User: A lone tryptophan sits among the leucines and phenylalanines of a site on the RES domain-containing protein from Bradyrhizobium.

The target is: MRLLPIKDPERSWRHIKVQWKKDAEGVGEDFASFGGISAFDALTSKEADSQGLYYLADHERVHAVCQVRRLLMSKYTAPALSVRFVNVSPIYDLGVADMQDYAQILLTLFSGVVWLSRDALAASHIRFFLKSPGDSQFFAALRVATPLSPFSKFTIEGALIECSLKEVAAPIAEQAAS

The starting 71-residue minibinder is: LRPFIFFVIFELFLAIAAMGEPPTEEMIPEALEVFREYVEETGGSDDPEEYIRTAARRARRLLERLRRRRR

Here is the predicted structure of the unmutated complex.
Amino acid sequence: MRLLPIKDPERSWRHIKVQWKKDAEGVGEDFASFGGISAFDALTSKEADSQGLYYLADHERVHAVCQVRRLLMSKYTAPALSVRFVNVSPIYDLGVADMQDYAQILLTLFSGVVWLSRDALAASHIRFFLKSPGDSQFFAALRVATPLSPFSKFTIEGALIECSLKEVAAPIAEQAAS
Amino acid sequence: LRPFIFFVIFELFLAIAAMGEPPTEEMIPEALEVFREYVEETGGSDDPEEYIRTAARRARRLLERLRRRRR
Repeated sequence: MRLLPIKDPERSWRHIKVQWKKDAEGVGEDFASFGGISAFDALTSKEADSQGLYYLADHERVHAVCQVRRLLMSKYTAPALSVRFVNVSPIYDLGVADMQDYAQILLTLFSGVVWLSRDALAASHIRFFLKSPGDSQFFAALRVATPLSPFSKFTIEGALIECSLKEVAAPIAEQAAS
Repeated sequence: LRPFIFFVIFELFLAIAAMGEPPTEEMIPEALEVFREYVEETGGSDDPEEYIRTAARRARRLLERLRRRRR
């Protein structure tokens, strides 16, 4: 399962929504109540570029969608990838899905963005914009605790996580043993 | 979405990224095995100090496993 570009965004998103409506009904929820859907509607109905919208799927379902954009920003000397509008199938949002399956989807999505940064969308920085209720207070608390991580080469500001790929590749202390 | 799960997953992702190469399909199953061990050991604790320190230890373990596999 790999992060793949959406080639026909408006048509593909219509089909994904049909599937996700069934997913929501299967877990006892009304699909219309899922807040991230309207933002993705807008992305697919305007000049959204098929190279900027991505999906994860297997033979059973589409598990996640997101936007990945390659940007030049004045604060960086190299290109960055902006990852926004991450939405997962309703089977993951209601606490009924296996934590292991949810972890697989997120790990696959994050790793797929790194893969894009090394291939089609050459970049040295990644910016994850991850929204969720209450996340800003939680991420502010984690920001204080980040220096305890052996991988403290990332920053957290509100729902934004910024990574430098060069700095992440050189974790503290363990590189010297190689 | 439980915040501790996201933090643990993100630390495991950083271990994959620390390999310094394009992520391979085999790295995800290794990270998921480490995540499964974390959940079994802690019961999915919500204590921020516990899961932050445990996540760091588990991410270091994942990186060691990935490096051995590459060799």

How do they meet?

Expert: All structures and outcomes here are computed, not measured. The binder's first helix lies along a hydrophobic surface around target Phe110. The following loop reaches that tryptophan, Trp115, the second helix covers target Met99 to Leu107, and the third approaches target Phe151. Each variant carries mutations made on the template, the best binder so far.

User: In the first helix, Phe6 touches target Phe110, Leu130 and Ile161, while Phe13 touches target Phe110, Ser111, Val114 and Phe128. Is predicted binding better with isoleucine in place of both, or not?

Expert: Not better; about unchanged, so the template stays. The binder shifts, with Ile6 meeting target Phe138 and Ile13 meeting target Leu107 and Phe110. Smaller hydrophobic side chains apparently find alternative packing.

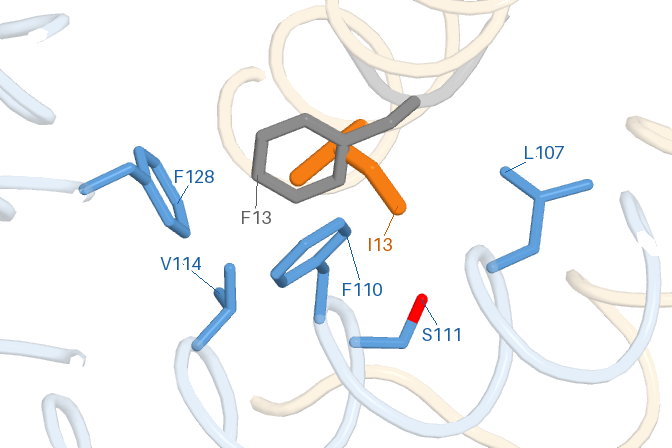
Isoleucine (orange) in place of binder Phe13 (gray), with target Leu107, Phe110, Ser111, Val114 and Phe128 in blue. These views use one predicted model apiece and draw its polar contacts as dashes; only those that persist from model to model count as bonds in the text.

User: Arg36, in the second helix, grazes target Gln100. Tell me if serine in place of Arg36 compromises binding.

Expert: It doesn't; it strengthens predicted binding, and this becomes the template. Ser36 also only grazes Gln100, so local contacts don't explain the gain. Elsewhere, binder Pro3, Phe4 and Phe6 pick up target Ala141, Ala145 and Leu142, respectively, while the third helix loses some packing.

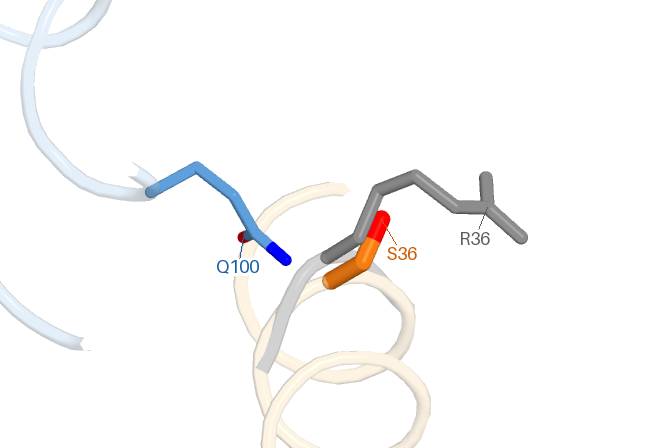
Serine in place of binder Arg36, with target Gln100.

User: Phe7, in the first helix, rests against target Leu142, Ala145, Thr146, Ser149 and Phe154. Is alanine in place of Phe7 better, worse or the same as the template?

Expert: About the same in the prediction, and it isn't kept. Ala7 touches target Phe138 as the binder repositions, and binder Phe10 and Ala18 gain target Leu130 and Phe151. That rearrangement may compensate for the missing ring.

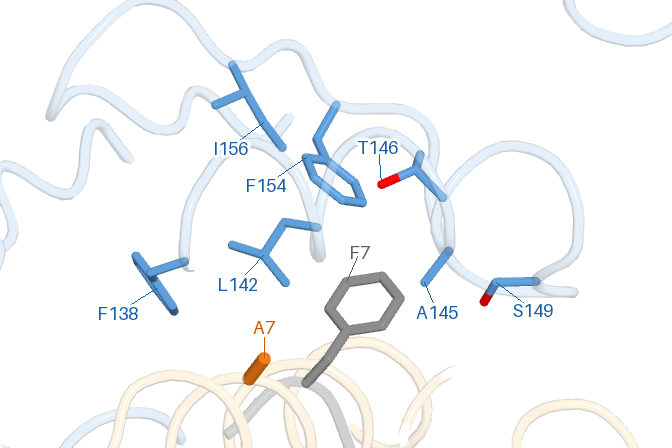
Alanine in place of binder Phe7, with target residues including Phe138, Leu142 and Phe154.

User: Ala18, late in the first helix, touches target Val168 and Ala169. Does isoleucine in place of Ala18 sacrifice binding strength?

Expert: Yes, a great deal of predicted strength. No reliable bound arrangement emerges, so the new contacts are unknown. A branched side chain may not fit where a methyl group does.

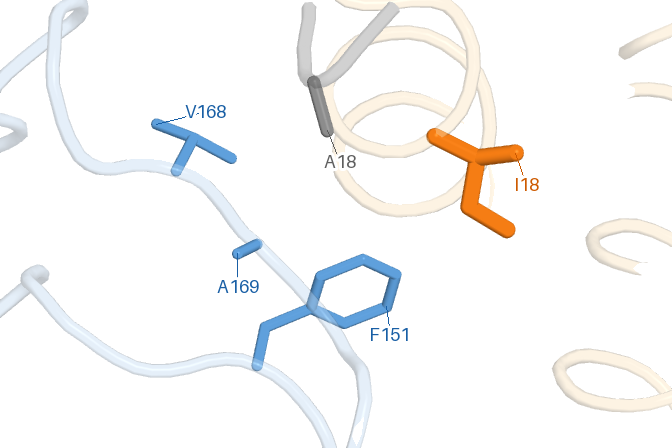
Isoleucine in place of binder Ala18, overlaid on the template's pose, with target Phe151, Val168 and Ala169.

User: Leu32, in the second helix, contacts target Ala103, Gln104 and Leu107 and makes a backbone hydrogen bond to target Gln100. Is binding better with phenylalanine in place of Leu32, or not?

Expert: Not. It's predicted to be far worse, and the binder can't be placed with confidence. The rigid ring is probably too bulky to sit so close to the target helix.

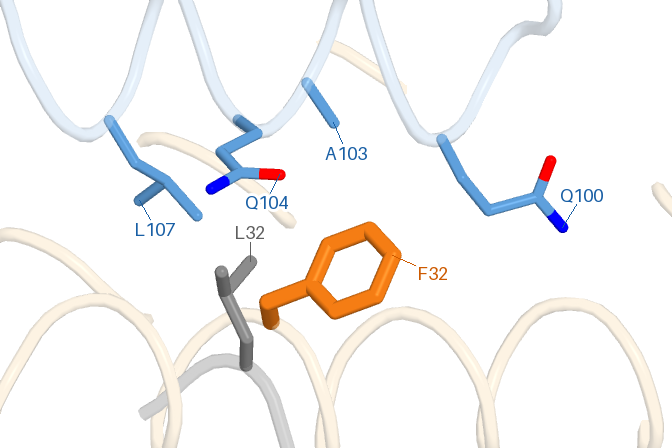
Phenylalanine in place of binder Leu32, with target Gln100, Ala103, Gln104 and Leu107.

User: Back to binder Phe13, among target Phe110, Ser111, Val114 and Phe128. Tell me if tyrosine in place of Phe13 compromises binding.

Expert: Yes, modelled binding is severely compromised, with no dependable pose. Tyrosine adds only a hydroxyl, but that group may lack room or a hydrogen-bond partner in this largely nonpolar pocket. Either would fit the tolerance for the smaller, nonpolar isoleucine in the earlier pair.

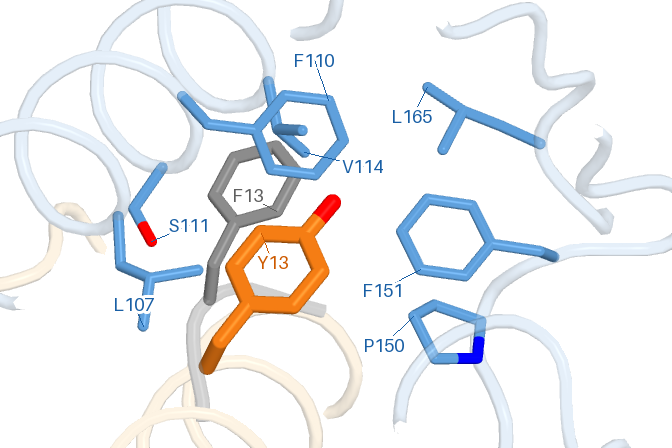
Tyrosine in place of binder Phe13, with target residues including Phe110, Ser111 and Val114.

User: Ile28, in the second helix, leans on target Leu107. Is the variant with histidine in place of Ile28 better, worse or the same?

Expert: Far worse, by prediction, and its position on the target is uncertain. A polar imidazole is likely a poor substitute for an aliphatic side chain against leucine.

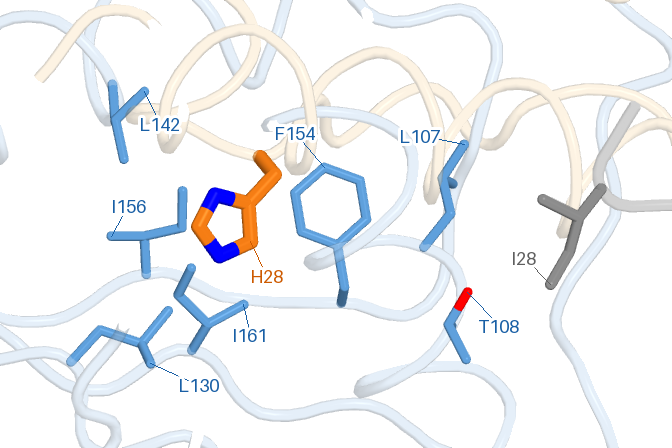
Histidine in place of binder Ile28, overlaid on the template's pose, with target residues including Leu107 and Thr108.

User: Glu11, in the first helix, hydrogen-bonds to target Ser149 and touches target Phe151. Arg61, in the third, has no lasting target contact. Does leucine in place of Glu11, with glutamate in place of Arg61, sacrifice strength?

Expert: No, predicted strength improves, and both join Ser36 in the template. Leu11 settles against target Leu142 and the pose shifts: binder Phe4 and Phe7 gain target Phe138, and binder Ile5 gains target Tyr102, while some other packing lapses. Leucine plausibly suits this greasy patch better than a charge, but neither mutation is tested alone.

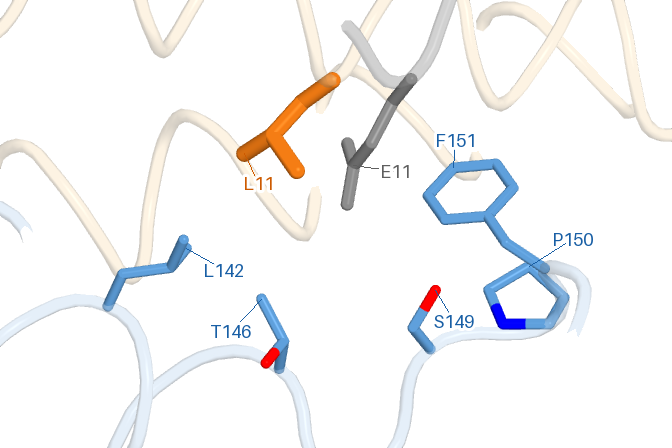
Leucine in place of binder Glu11, with target Leu142, Thr146, Ser149, Pro150 and Phe151.

User: Gly20, in the binder's loop, brushes target Ala169, and Leu32 still engages target Gln100, Ala103, Gln104 and Leu107. Is binding better with tryptophan in place of Gly20 and glutamine in place of Leu32, or not?

Expert: Not. Computed binding is far worse, with no trustworthy complex to inspect. Tryptophan could strain or crowd the loop, and glutamine could weaken hydrophobic packing. Either or both may be responsible.

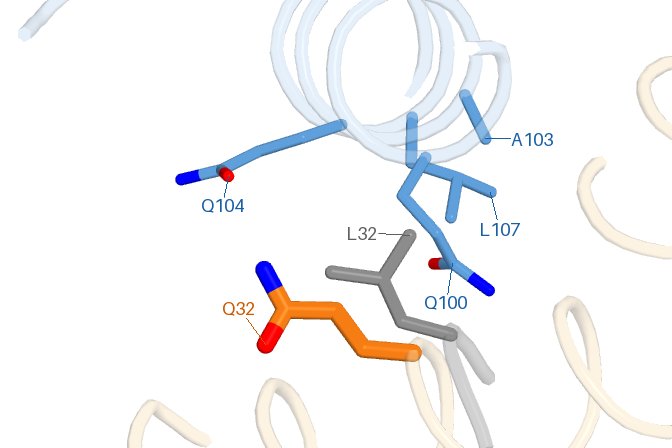
Glutamine in place of binder Leu32, overlaid on the template's pose, with target Gln100, Ala103, Gln104 and Leu107.

User: Ala15, in the first helix, sits against target Phe151, and binder Ser36 skims target Gln100. Tell me if isoleucine in place of Ala15, with histidine in place of Ser36, compromises binding.

Expert: Yes, predicted binding suffers greatly, and no clear pose remains. Position 36 accommodates a long arginine in the starting binder, so crowding at position 15 seems plausible, though histidine can't be ruled out.

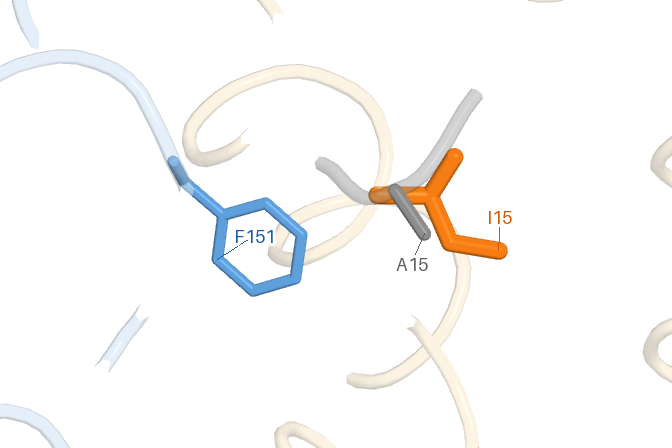
Isoleucine in place of binder Ala15, overlaid on the template's pose, with target Phe151.

User: Ile5, in the first helix, touches target Met99 and Tyr102, while binder Ser36 hardly reaches target Gln100. Is leucine in place of Ile5, with arginine in place of Ser36, better, worse or the same?

Expert: Predicted to be about the same, so the template stands. Leu5 keeps only target Met99, Arg36 lies against target Gln100, and binder Ala31 gains target Leu107. Since arginine returns without a clear cost, serine's earlier advantage may depend on context, or the mutations may offset each other.

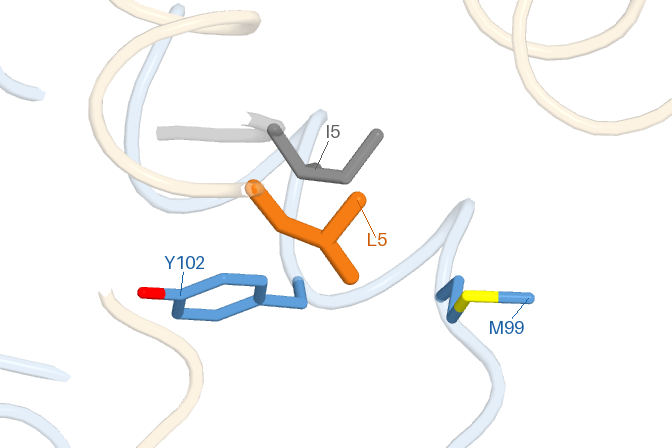
Leucine in place of binder Ile5, with target Met99 and Tyr102.

User: Binder Phe6 now contacts target Leu106, Phe110 and Leu130. Does glutamine in place of Phe6 sacrifice binding strength?

Expert: No, expected strength is roughly preserved, though the mutation isn't kept. Gln6 retains only target Leu106, and the contacts don't explain why that costs so little. Together with the earlier isoleucine, it suggests this ring is dispensable.

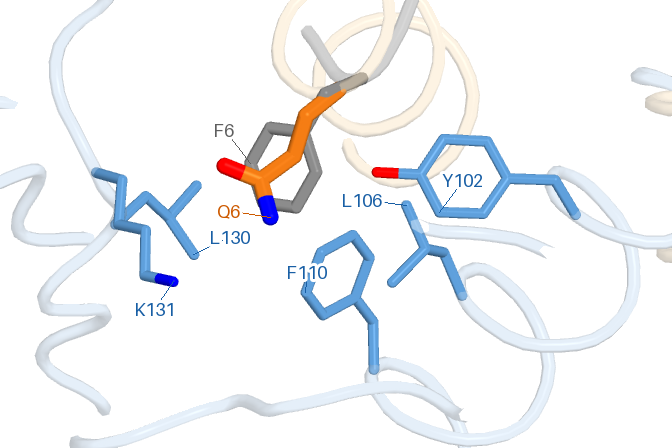
Glutamine in place of binder Phe6, with target residues including Leu106, Phe110 and Leu130.

User: Arg2, starting the first helix, hydrogen-bonds to the backbone of target Tyr92. Arg53, in the third, makes no persistent target contact. Is binding better with lysine in place of Arg2 and glutamate in place of Arg53, or not?

Expert: Not better; essentially unchanged in the model, so neither carries forward. Lys2 keeps the hydrogen bond and also touches target Asp93. One positively charged donor seems to serve like the other, and the charge reversal at position 53 still makes no stable contact.

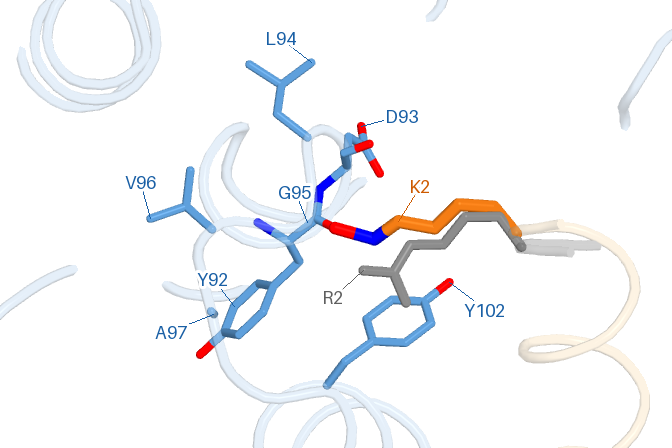
Lysine in place of binder Arg2, with target residues including Tyr92 and Asp93.

User: Ile9, in the first helix, nestles among target Tyr102, Ala103, Leu106 and Leu107. Tell me if phenylalanine in place of Ile9 compromises binding.

Expert: Yes, badly, according to the prediction, which gives no convincing placement. Isoleucine probably fills this space already, so a larger ring would push the helices apart despite being hydrophobic.

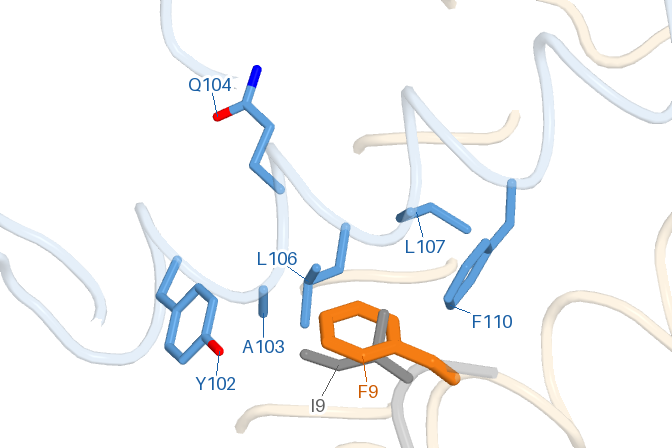
Phenylalanine in place of binder Ile9, with target residues including Tyr102, Ala103, Leu106 and Leu107.

User: Binder Ile5 lies a turn away, on target Met99 and Tyr102. Is phenylalanine in place of Ile5 better, worse or the same?

Expert: About the same, as computed, and the template keeps isoleucine. Phe5 touches target Met99, binder Tyr51 gains target Phe138, and binder Phe7 trades target Leu142 and Ile161 for Leu130. Position 5 appears roomy enough for several hydrophobic shapes.

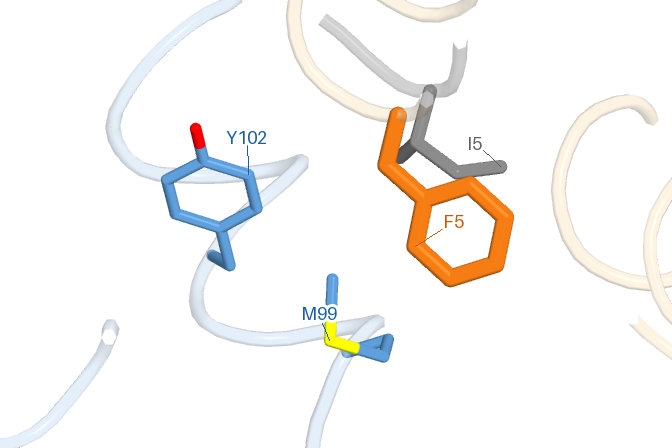
Phenylalanine in place of binder Ile5, with target Met99 and Tyr102.

User: Phe10, in the first helix, meets target Phe110, Phe128 and Leu130. Binder Leu32 has its backbone bond to target Gln100 and touches target Ala103, Gln104 and Leu107. Does valine in place of Phe10, with threonine in place of Leu32, sacrifice strength?

Expert: Yes, predicted strength falls sharply. Val10 keeps only target Phe110, and Thr32 merely touches target Gln100, without the hydrogen bond. Binder Pro23 also loses its packing against target Trp115. Both shorter side chains probably leave gaps, but their effects can't be separated.

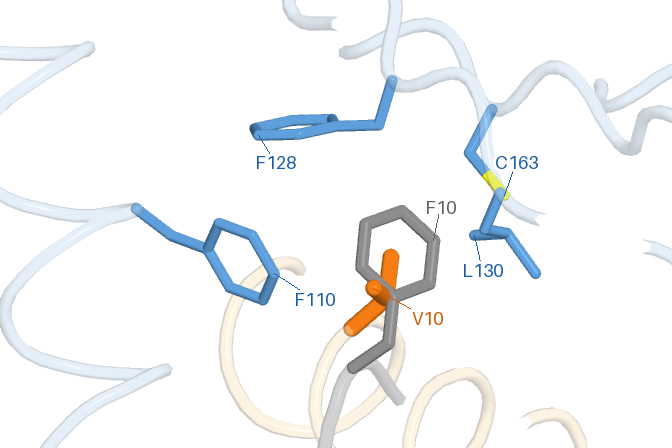
Valine in place of binder Phe10, with target Phe110, Phe128, Leu130 and Cys163.

User: Which design is best overall?

Expert: The template with leucine in place of Glu11, serine in place of Arg36 and glutamate in place of Arg61. It is predicted to bind far better than the start, with a confidently modelled interface.

Its sequence is: LRPFIFFVIFLLFLAIAAMGEPPTEEMIPEALEVFSEYVEETGGSDDPEEYIRTAARRARELLERLRRRRR

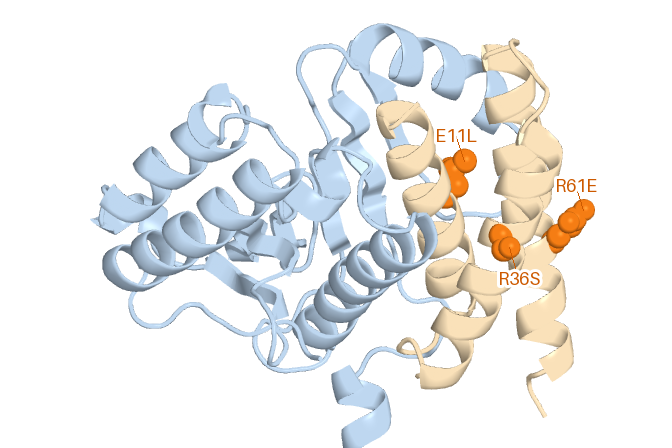
The whole final complex, with the target pale blue, the binder pale orange and the side chains that differ from the start as orange spheres.

User: What does this target want from a binder?

Expert: The predictions favor a closely fitted hydrophobic face. Binder Ile9, Ile28 and Leu32 supply medium-sized aliphatic side chains around target Leu107, while binder Phe10 and Phe13 supply nonpolar bulk against target Phe110 and Phe128. Binder Pro22 and Pro23 cover target Trp115, though neither is varied. Alanine suits binder positions 15 and 18 beside target Phe151. Leu11 and Glu61 are favored in the binder as a pair, and Ser36 in at least one context, while positions 2, 5, 6 and 7 are more forgiving.

The predictions argue against large rings at binder positions 9 and 32, tyrosine at 13, histidine at 28 and extra bulk at 18. Bulk at 15 or 20, histidine at 36, a small side chain at 10 and polar ones at 32 also look risky, though that evidence comes only from paired mutations.